Side-chain replacements in a nanobody against ribosomal silencing factor RsfS

The target is the ribosomal silencing factor RsfS from Alphaproteobacteria.

Target sequence: MPKKKLITIIKDCLEEMKAQDTVILDIKDKSSIADYMVVSSGTSTRHVSSIADKIQRTLKTSSCKNIKVEGLQNCDWVLIDALDVIVNIFKPEVREFYMIEKIWSENLVLDTKKSLGT

Starting nanobody (VHH), numbered sequentially rather than by an antibody scheme: EVQLLESGGGEVQPGGSLRLSCAASGFLFFLLPMSWYRQAPGKQREWVSTINQNGNTDYAESVKGRFTISRDNAKNTLYLQMSSLRAEDTAVYYCAKGGPGLDPDPGVEVDYWGQGTLVTVKP

A model of the two together, with the target as the first chain:
Amino acid sequence: MPKKKLITIIKDCLEEMKAQDTVILDIKDKSSIADYMVVSSGTSTRHVSSIADKIQRTLKTSSCKNIKVEGLQNCDWVLIDALDVIVNIFKPEVREFYMIEKIWSENLVLDTKKSLGT
Amino acid sequence: EVQLLESGGGEVQPGGSLRLSCAASGFLFFLLPMSWYRQAPGKQREWVSTINQNGNTDYAESVKGRFTISRDNAKNTLYLQMSSLRAEDTAVYYCAKGGPGLDPDPGVEVDYWGQGTLVTVKP
């Protein structure tokens, strides 16, 4: 590992870029895929793009290899696979639609009230 | 690289059942919606079912009540349980991966396709 933890590098990028409503989930006990899942929001497609670009460039200079990125074409939801940390940057309405934070919780109680708001 | 490998197809009598599987690799399976499509000989590929990352499911009208989509995120595997099979269900069934983004239309473009698995329902 670099001197600075990967999760700390990502948190600093999100704060610098003024990302909103950042949630960091410790998933070490829930999945072997990664240690943390980060979910955050940008206010627009341009802001989401800028946040994603900052994270990618910063991780590149931190010797983070094999980073995979999806969603850059539209920037409604950008998914950055940094191996130990999975980062998700959303527009707020897309985040509300997918609610991926709930993957790690009991999902038998899907919000039935949300079916009326679509 | 993204890989989608379907299996479980075969020949079955009308009213029978089959379970299709799709082994997925090369992407974060658990975060993305997954779909099944099918293509009968000489026909266009048609959407069958989608399951999103929250477990919410949707089905084409022609298969509702007979087919059940499910996923096992620990095994990176997508399933389609087919029951009450009819001759019209004969087709090659394809596993499909979409990308992240806001796209609620089930007929919209798929990023990657599997090779398909053939299901034949005897007339």

Every structure here is computed, and every statement about binding is a prediction drawn from a modelled interface rather than a measurement.

1. F27W enlarges an aromatic residue in the binder's CDR1, where Phe27 only grazes the target's Glu70. The variant's affinity is estimated to be far lower than that of the starting design, which remains the running best. The variant has no reliable placement on the target, so there are no new contacts to read. So slight a contact does not explain the loss, though Phe27 may support its own loop in a space too small for an indole.

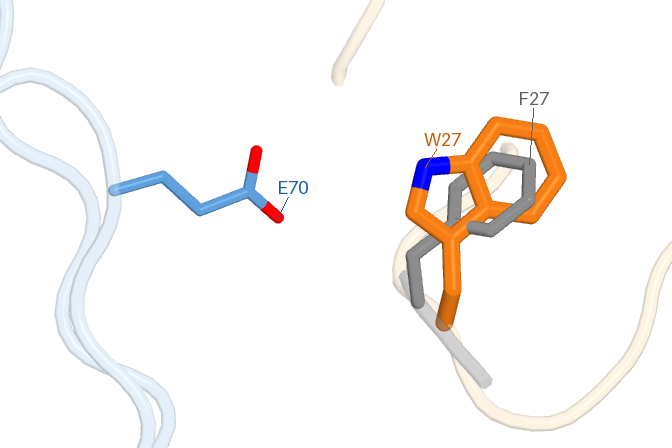
F27W near target Glu70, with the variant laid onto the earlier design's pose, the old side chain in gray, the new one in orange and the target in blue. These views use one predicted model apiece and draw its polar contacts as dashes; the description keeps to bonds found in a majority of the models.

2. P100M puts a long, flexible side chain into CDR3, where Pro100 rests against the target's Glu70, Gly71 and Trp77. For binding to the target, the replacement is predicted to be detrimental, and it is dropped. Where the methionine would sit is uncertain. It is still nonpolar, so what goes missing is probably the compact shape of the proline ring or its restraint on the backbone.

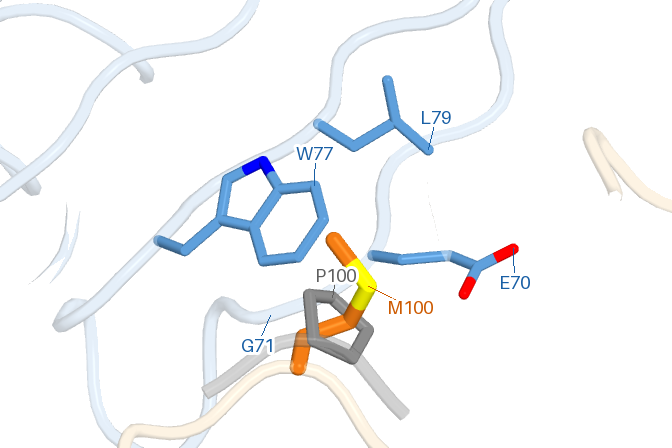
P100M with target Glu70, Gly71, Trp77 and Leu79.

3. P100N exchanges the same proline, lying against the target's Glu70, Gly71 and Trp77, for a small polar amide. This replacement is computed to strongly disfavor binding, and Pro100 stays. No dependable model of the complex emerges. Asparagine gives up the ring just as methionine does, and it also offers little nonpolar surface to the target's Trp77, which may be why it fares worse.

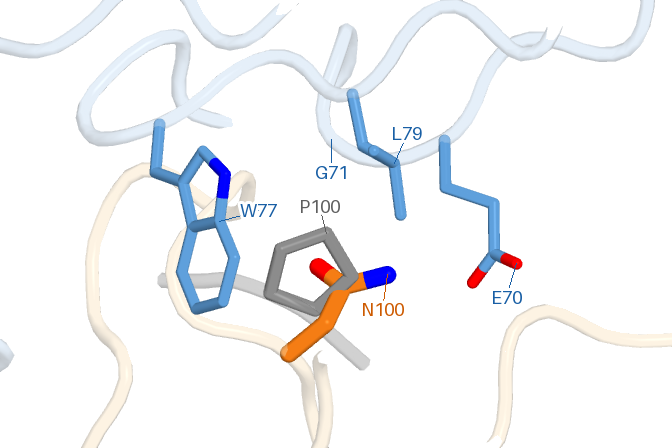
P100N laid onto the earlier design's pose, with target Glu70, Gly71, Trp77 and Leu79.

4. G101L adds a branched side chain at the next CDR3 position, where Gly101 lightly brushes the target's Asp76, Trp77 and Tyr98. My expectation from the modelling is that it weakens binding greatly, and the running best stands. The leucine's contacts cannot be assigned with confidence. Glycine allows close approach and backbone angles that other residues find costly, and the loop may need either property here.

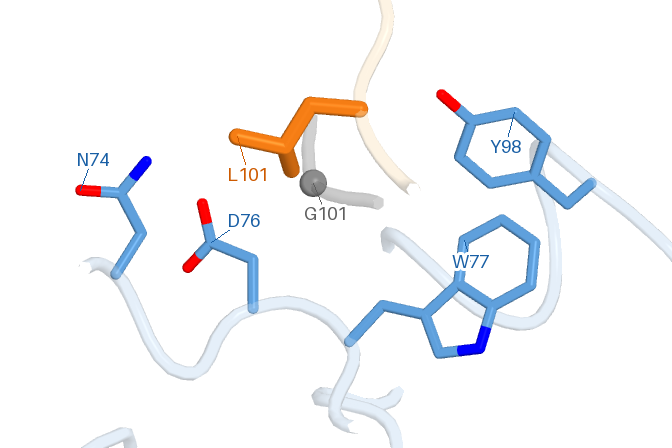
G101L with target Asn74, Asp76, Trp77 and Tyr98.

5. F30R brings a positive charge to CDR1, where Phe30 sits in a hydrophobic patch formed by the target's Ile33, Ile86, Ile103 and Trp104. The variant's affinity is estimated to be close to that of the running best, and it is not carried forward. The nanobody adopts a different pose, in which Arg30 makes a hydrogen bond to the backbone of target Ile33 and a salt bridge with target Asp81. These polar contacts seem to offset the lost aromatic packing, although with the pose changed this is more than a local trade.

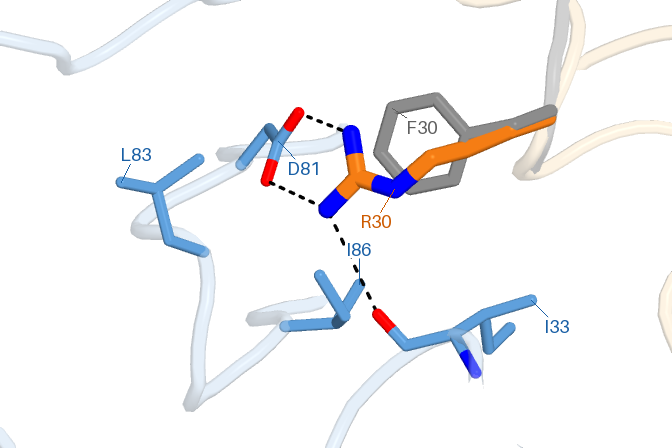
F30R with target Ile33, Asp81, Leu83 and Ile86, the old binder laid onto the new pose.

6. L32Y places a phenol ring in CDR1, where Leu32 makes only marginal contact with the target's Glu70 and Trp77. The replacement is predicted to be highly detrimental to binding, so leucine is retained. The modelled complex is too uncertain to interpret, and the old contacts do not account for the result. One possibility is that a long, rigid ring cannot fit between the binder's loops and the target.

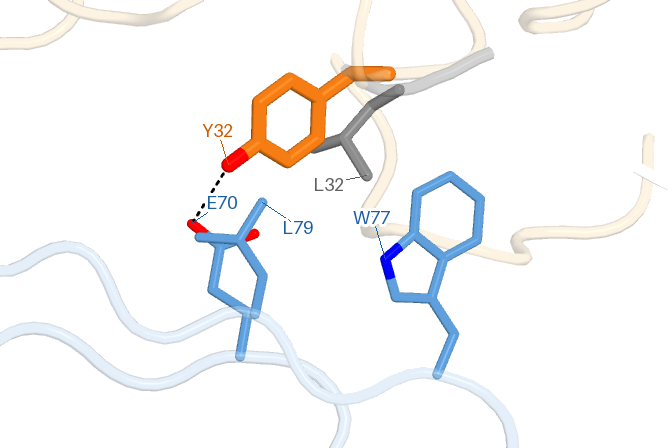
L32Y with target Glu70, Trp77 and Leu79.

7. N54F swaps an amide for an aromatic ring in CDR2, where Asn54 just reaches the target's Tyr98 and Leu110. In the prediction this change disfavors binding, and the running best is unchanged. There is no trustworthy pose to show what the ring does. Asparagine suits tight turns and can form hydrogen bonds through its side chain, and I suspect that added hydrophobic area is a poor substitute.

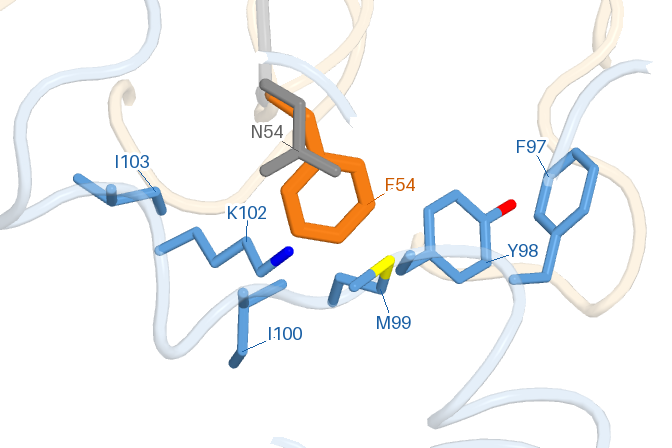
N54F laid onto the earlier design's pose, with target Phe97, Tyr98, Met99, Ile100, Lys102 and Ile103.

8. G26Q introduces a polar side chain at the start of CDR1, where Gly26 has only a glancing contact with the target's Lys68. The expectation is that it weakens binding severely, and it is set aside. The variant cannot be placed with any certainty, and the contacts offer no explanation. The glycine may permit a backbone conformation that positions the rest of CDR1.

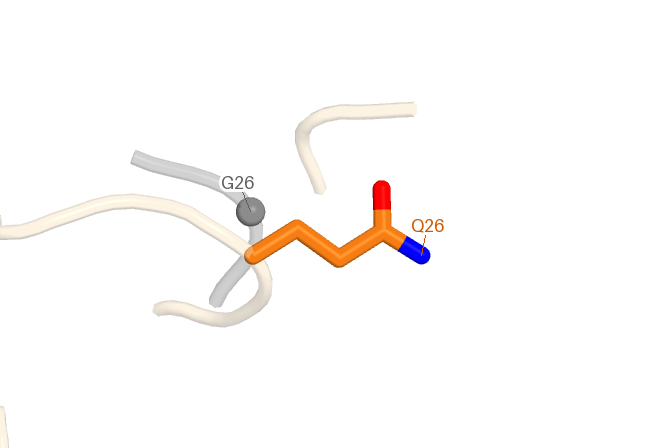
G26Q laid onto the earlier design's pose, with no target residue close enough to be drawn.

9. L31W puts a much larger hydrophobic group in CDR1, where Leu31 nestles against the target's Leu79 and Ile100. The estimated affinity is lower than that of the running best, so Leu31 stays. The position of the tryptophan is unreliable. Since both residues are hydrophobic, the likely problem is shape, with the broad indole fitting poorly where a leucine meshes with other aliphatic side chains.

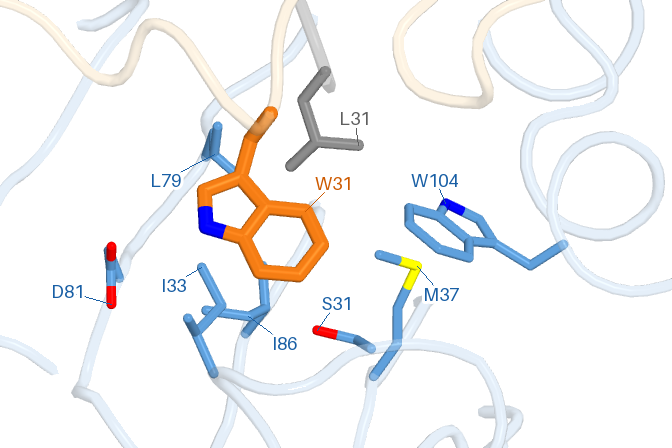
L31W with target Ser31, Ile33, Met37, Leu79, Asp81, Ile86 and Trp104.

10. P100L sets a branched aliphatic residue in place of the CDR3 proline that contacts the target's Glu70, Gly71 and Trp77. For binding, the replacement is computed to be detrimental, and it is not kept. Again no well-defined pose results. Leucine and methionine both cost less than asparagine, which suggests that nonpolar character helps at this position but cannot make up for the geometry of proline.

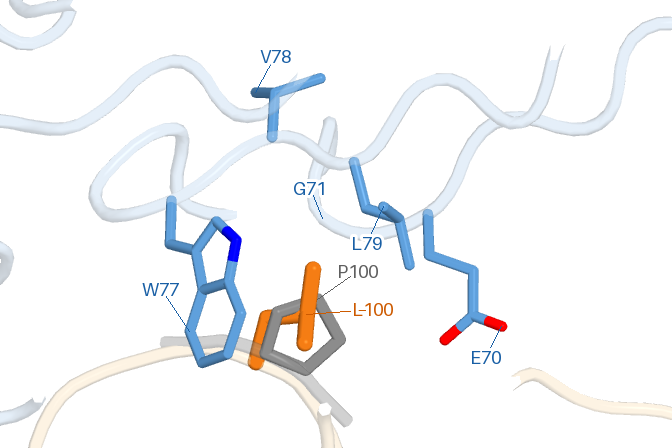
P100L with target Glu70, Gly71, Trp77, Val78 and Leu79.

11. G99Q adds a polar side chain in CDR3, where Gly99 skims the target's Glu70. This replacement is predicted to favor binding, and the variant becomes the running best. Gln99 itself makes only light contact with the target's Glu70, Gly71 and Gln73, but the pose shifts. The binder's Gln53 now lies against target Trp77, its Asn54 settles onto target Tyr98, and its Leu102 gains a backbone hydrogen bond to target Asp76. The benefit therefore looks indirect, perhaps arising from a less flexible CDR3 that seats both loops better.

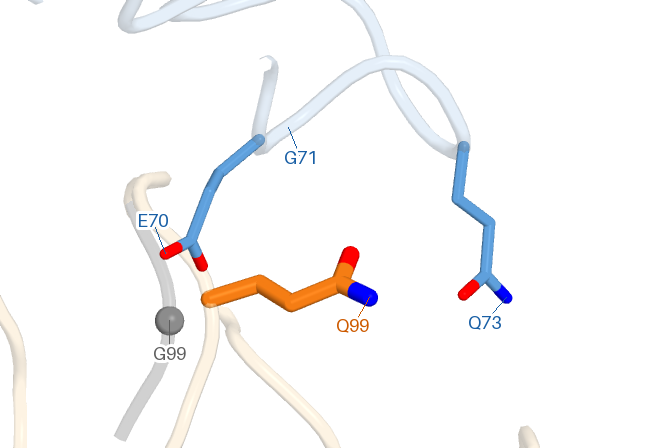
G99Q with target Glu70, Gly71 and Gln73.

12. Q53P, made on the design carrying G99Q, puts a ring into CDR2, where Gln53 leans on the target's Trp77 and Tyr98. From the modelling I expect it to strengthen binding, and it is carried forward. Pro53 keeps both contacts and adds target Ile100, while the binder's Asn52 comes against target Tyr98 and its Phe30 recovers the contact with target Ile86 seen at the start. Proline probably steadies the turn while presenting a compact nonpolar face to this largely hydrophobic surface.

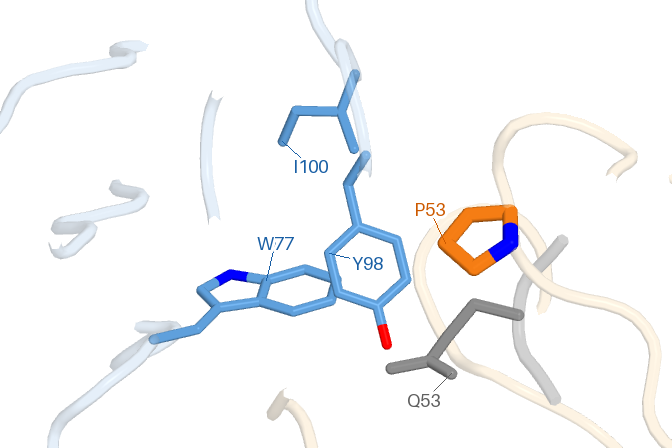
Q53P with target Trp77, Tyr98 and Ile100.

13. N54Y replaces the CDR2 asparagine, which in the running best lies against target Tyr98 and makes hydrogen bonds to the target backbone at Phe97 and Tyr98. The variant's affinity is estimated to be far below that of the running best, and Asn54 is retained. Tyr54 contacts the target's Tyr98 and Ile100, but the hydrogen bonds are gone. The extra packing apparently cannot repay their loss. Phenylalanine also lost ground here before the pose shifted, so both results point to a preference for a small polar residue in this turn.

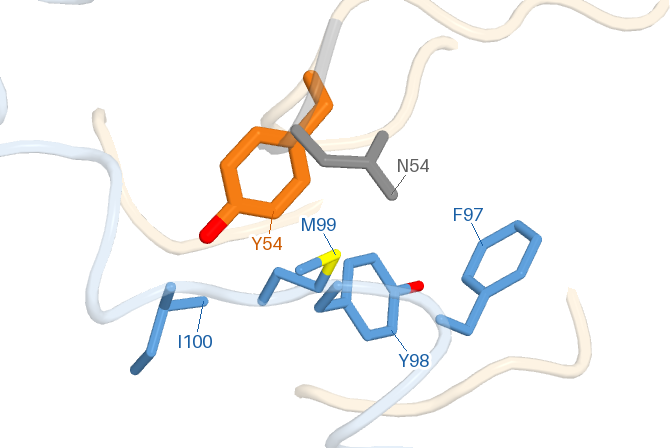
N54Y with target Phe97, Tyr98, Met99 and Ile100.

14. L102F makes an aliphatic CDR3 residue aromatic, where Leu102 fits against the target's Val94, Phe97 and Tyr98 and forms a backbone hydrogen bond to target Asp76. For binding to the target, the replacement is predicted to be about neutral, and the running best keeps its leucine. Phe102 still meets the target's Val94 and Phe97, but loses the Tyr98 contact and the hydrogen bond. The larger ring may compensate through the contacts that remain, with no net advantage.

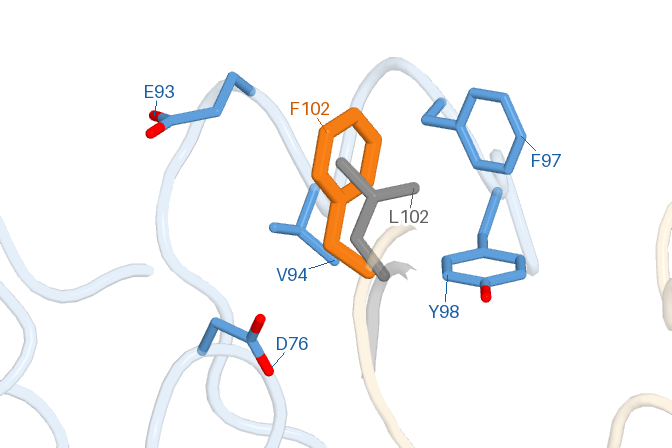
L102F with target Asp76, Glu93, Val94, Phe97 and Tyr98.

15. E109K reverses a charge in CDR3, where Glu109 only just touches the target's Asn74. The change is computed to favor binding, and it joins G99Q and Q53P in the running best. Lys109 donates a hydrogen bond to target Asn74. That residue lies between the target's Glu70 and Asp76 in sequence, so exchanging a carboxylate for an amine may also suit the local charge, although this variant cannot separate the two effects.

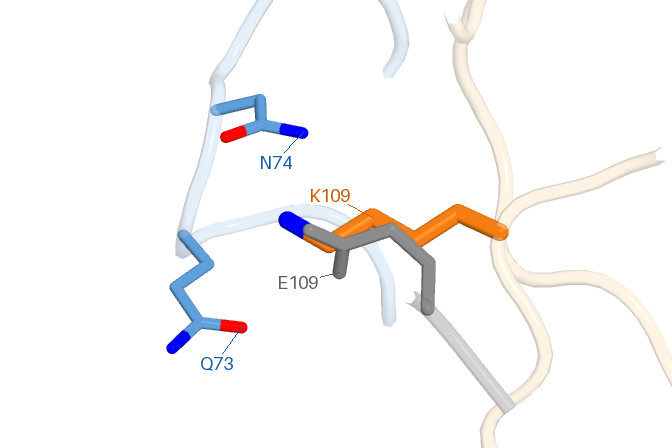
E109K with target Gln73 and Asn74.

The best design overall carries Q53P, G99Q and E109K. It is predicted to bind far better than the starting nanobody, and its interface is modelled with confidence.

Final sequence: EVQLLESGGGEVQPGGSLRLSCAASGFLFFLLPMSWYRQAPGKQREWVSTINPNGNTDYAESVKGRFTISRDNAKNTLYLQMSSLRAEDTAVYYCAKGQPGLDPDPGVKVDYWGQGTLVTVKP

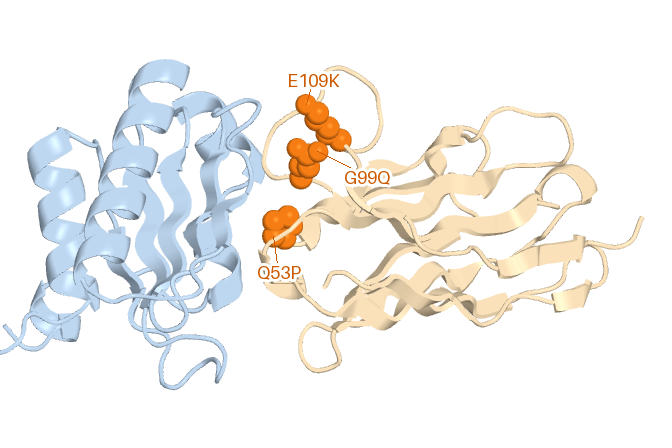
The whole final complex, with the target in pale blue, the binder in pale orange and the side chains that differ from the start (Q53P, G99Q and E109K) as orange spheres.

The predictions favor a binder that covers the hydrophobic face of RsfS with nonpolar side chains of closely matched size. In CDR1, Leu28, Phe30, Leu31 and Leu32 together cover the target's Ile33, Met37, Leu79, Ile86, Ile100, Ile103 and Trp104, and Pro33 meets target Trp77. Arginine is tolerated at binder position 30, but in another pose and without gain. In CDR2, the preference is for proline at 53, against the target's Tyr98 and Ile100, and for asparagine at 54, within hydrogen-bonding reach of the target backbone.

In CDR3, the predictions favor glutamine over glycine at 99, followed by proline at 100 against target Trp77 and glycine at 101, whose backbone bonds to target Tyr98. Position 102 takes leucine or phenylalanine about equally well beside the target's Val94 and Phe97. Lysines suit the polar edge of the site, with binder Lys97 forming a salt bridge to target Glu70 and binder Lys109 bonding to target Asn74. The binder's Asp111 remains close to the like charge of target Glu70, and no variant tests whether that matters.

The changes to avoid, on these predictions, are larger aromatic rings at binder positions 27, 31, 32 and 54, loss of Pro100, and bulky side chains in place of Gly26 or Gly101. Light contact with the target is a poor sign that a position is free to change, since such positions account for most of the largest predicted losses as well as the gains at 99 and 109.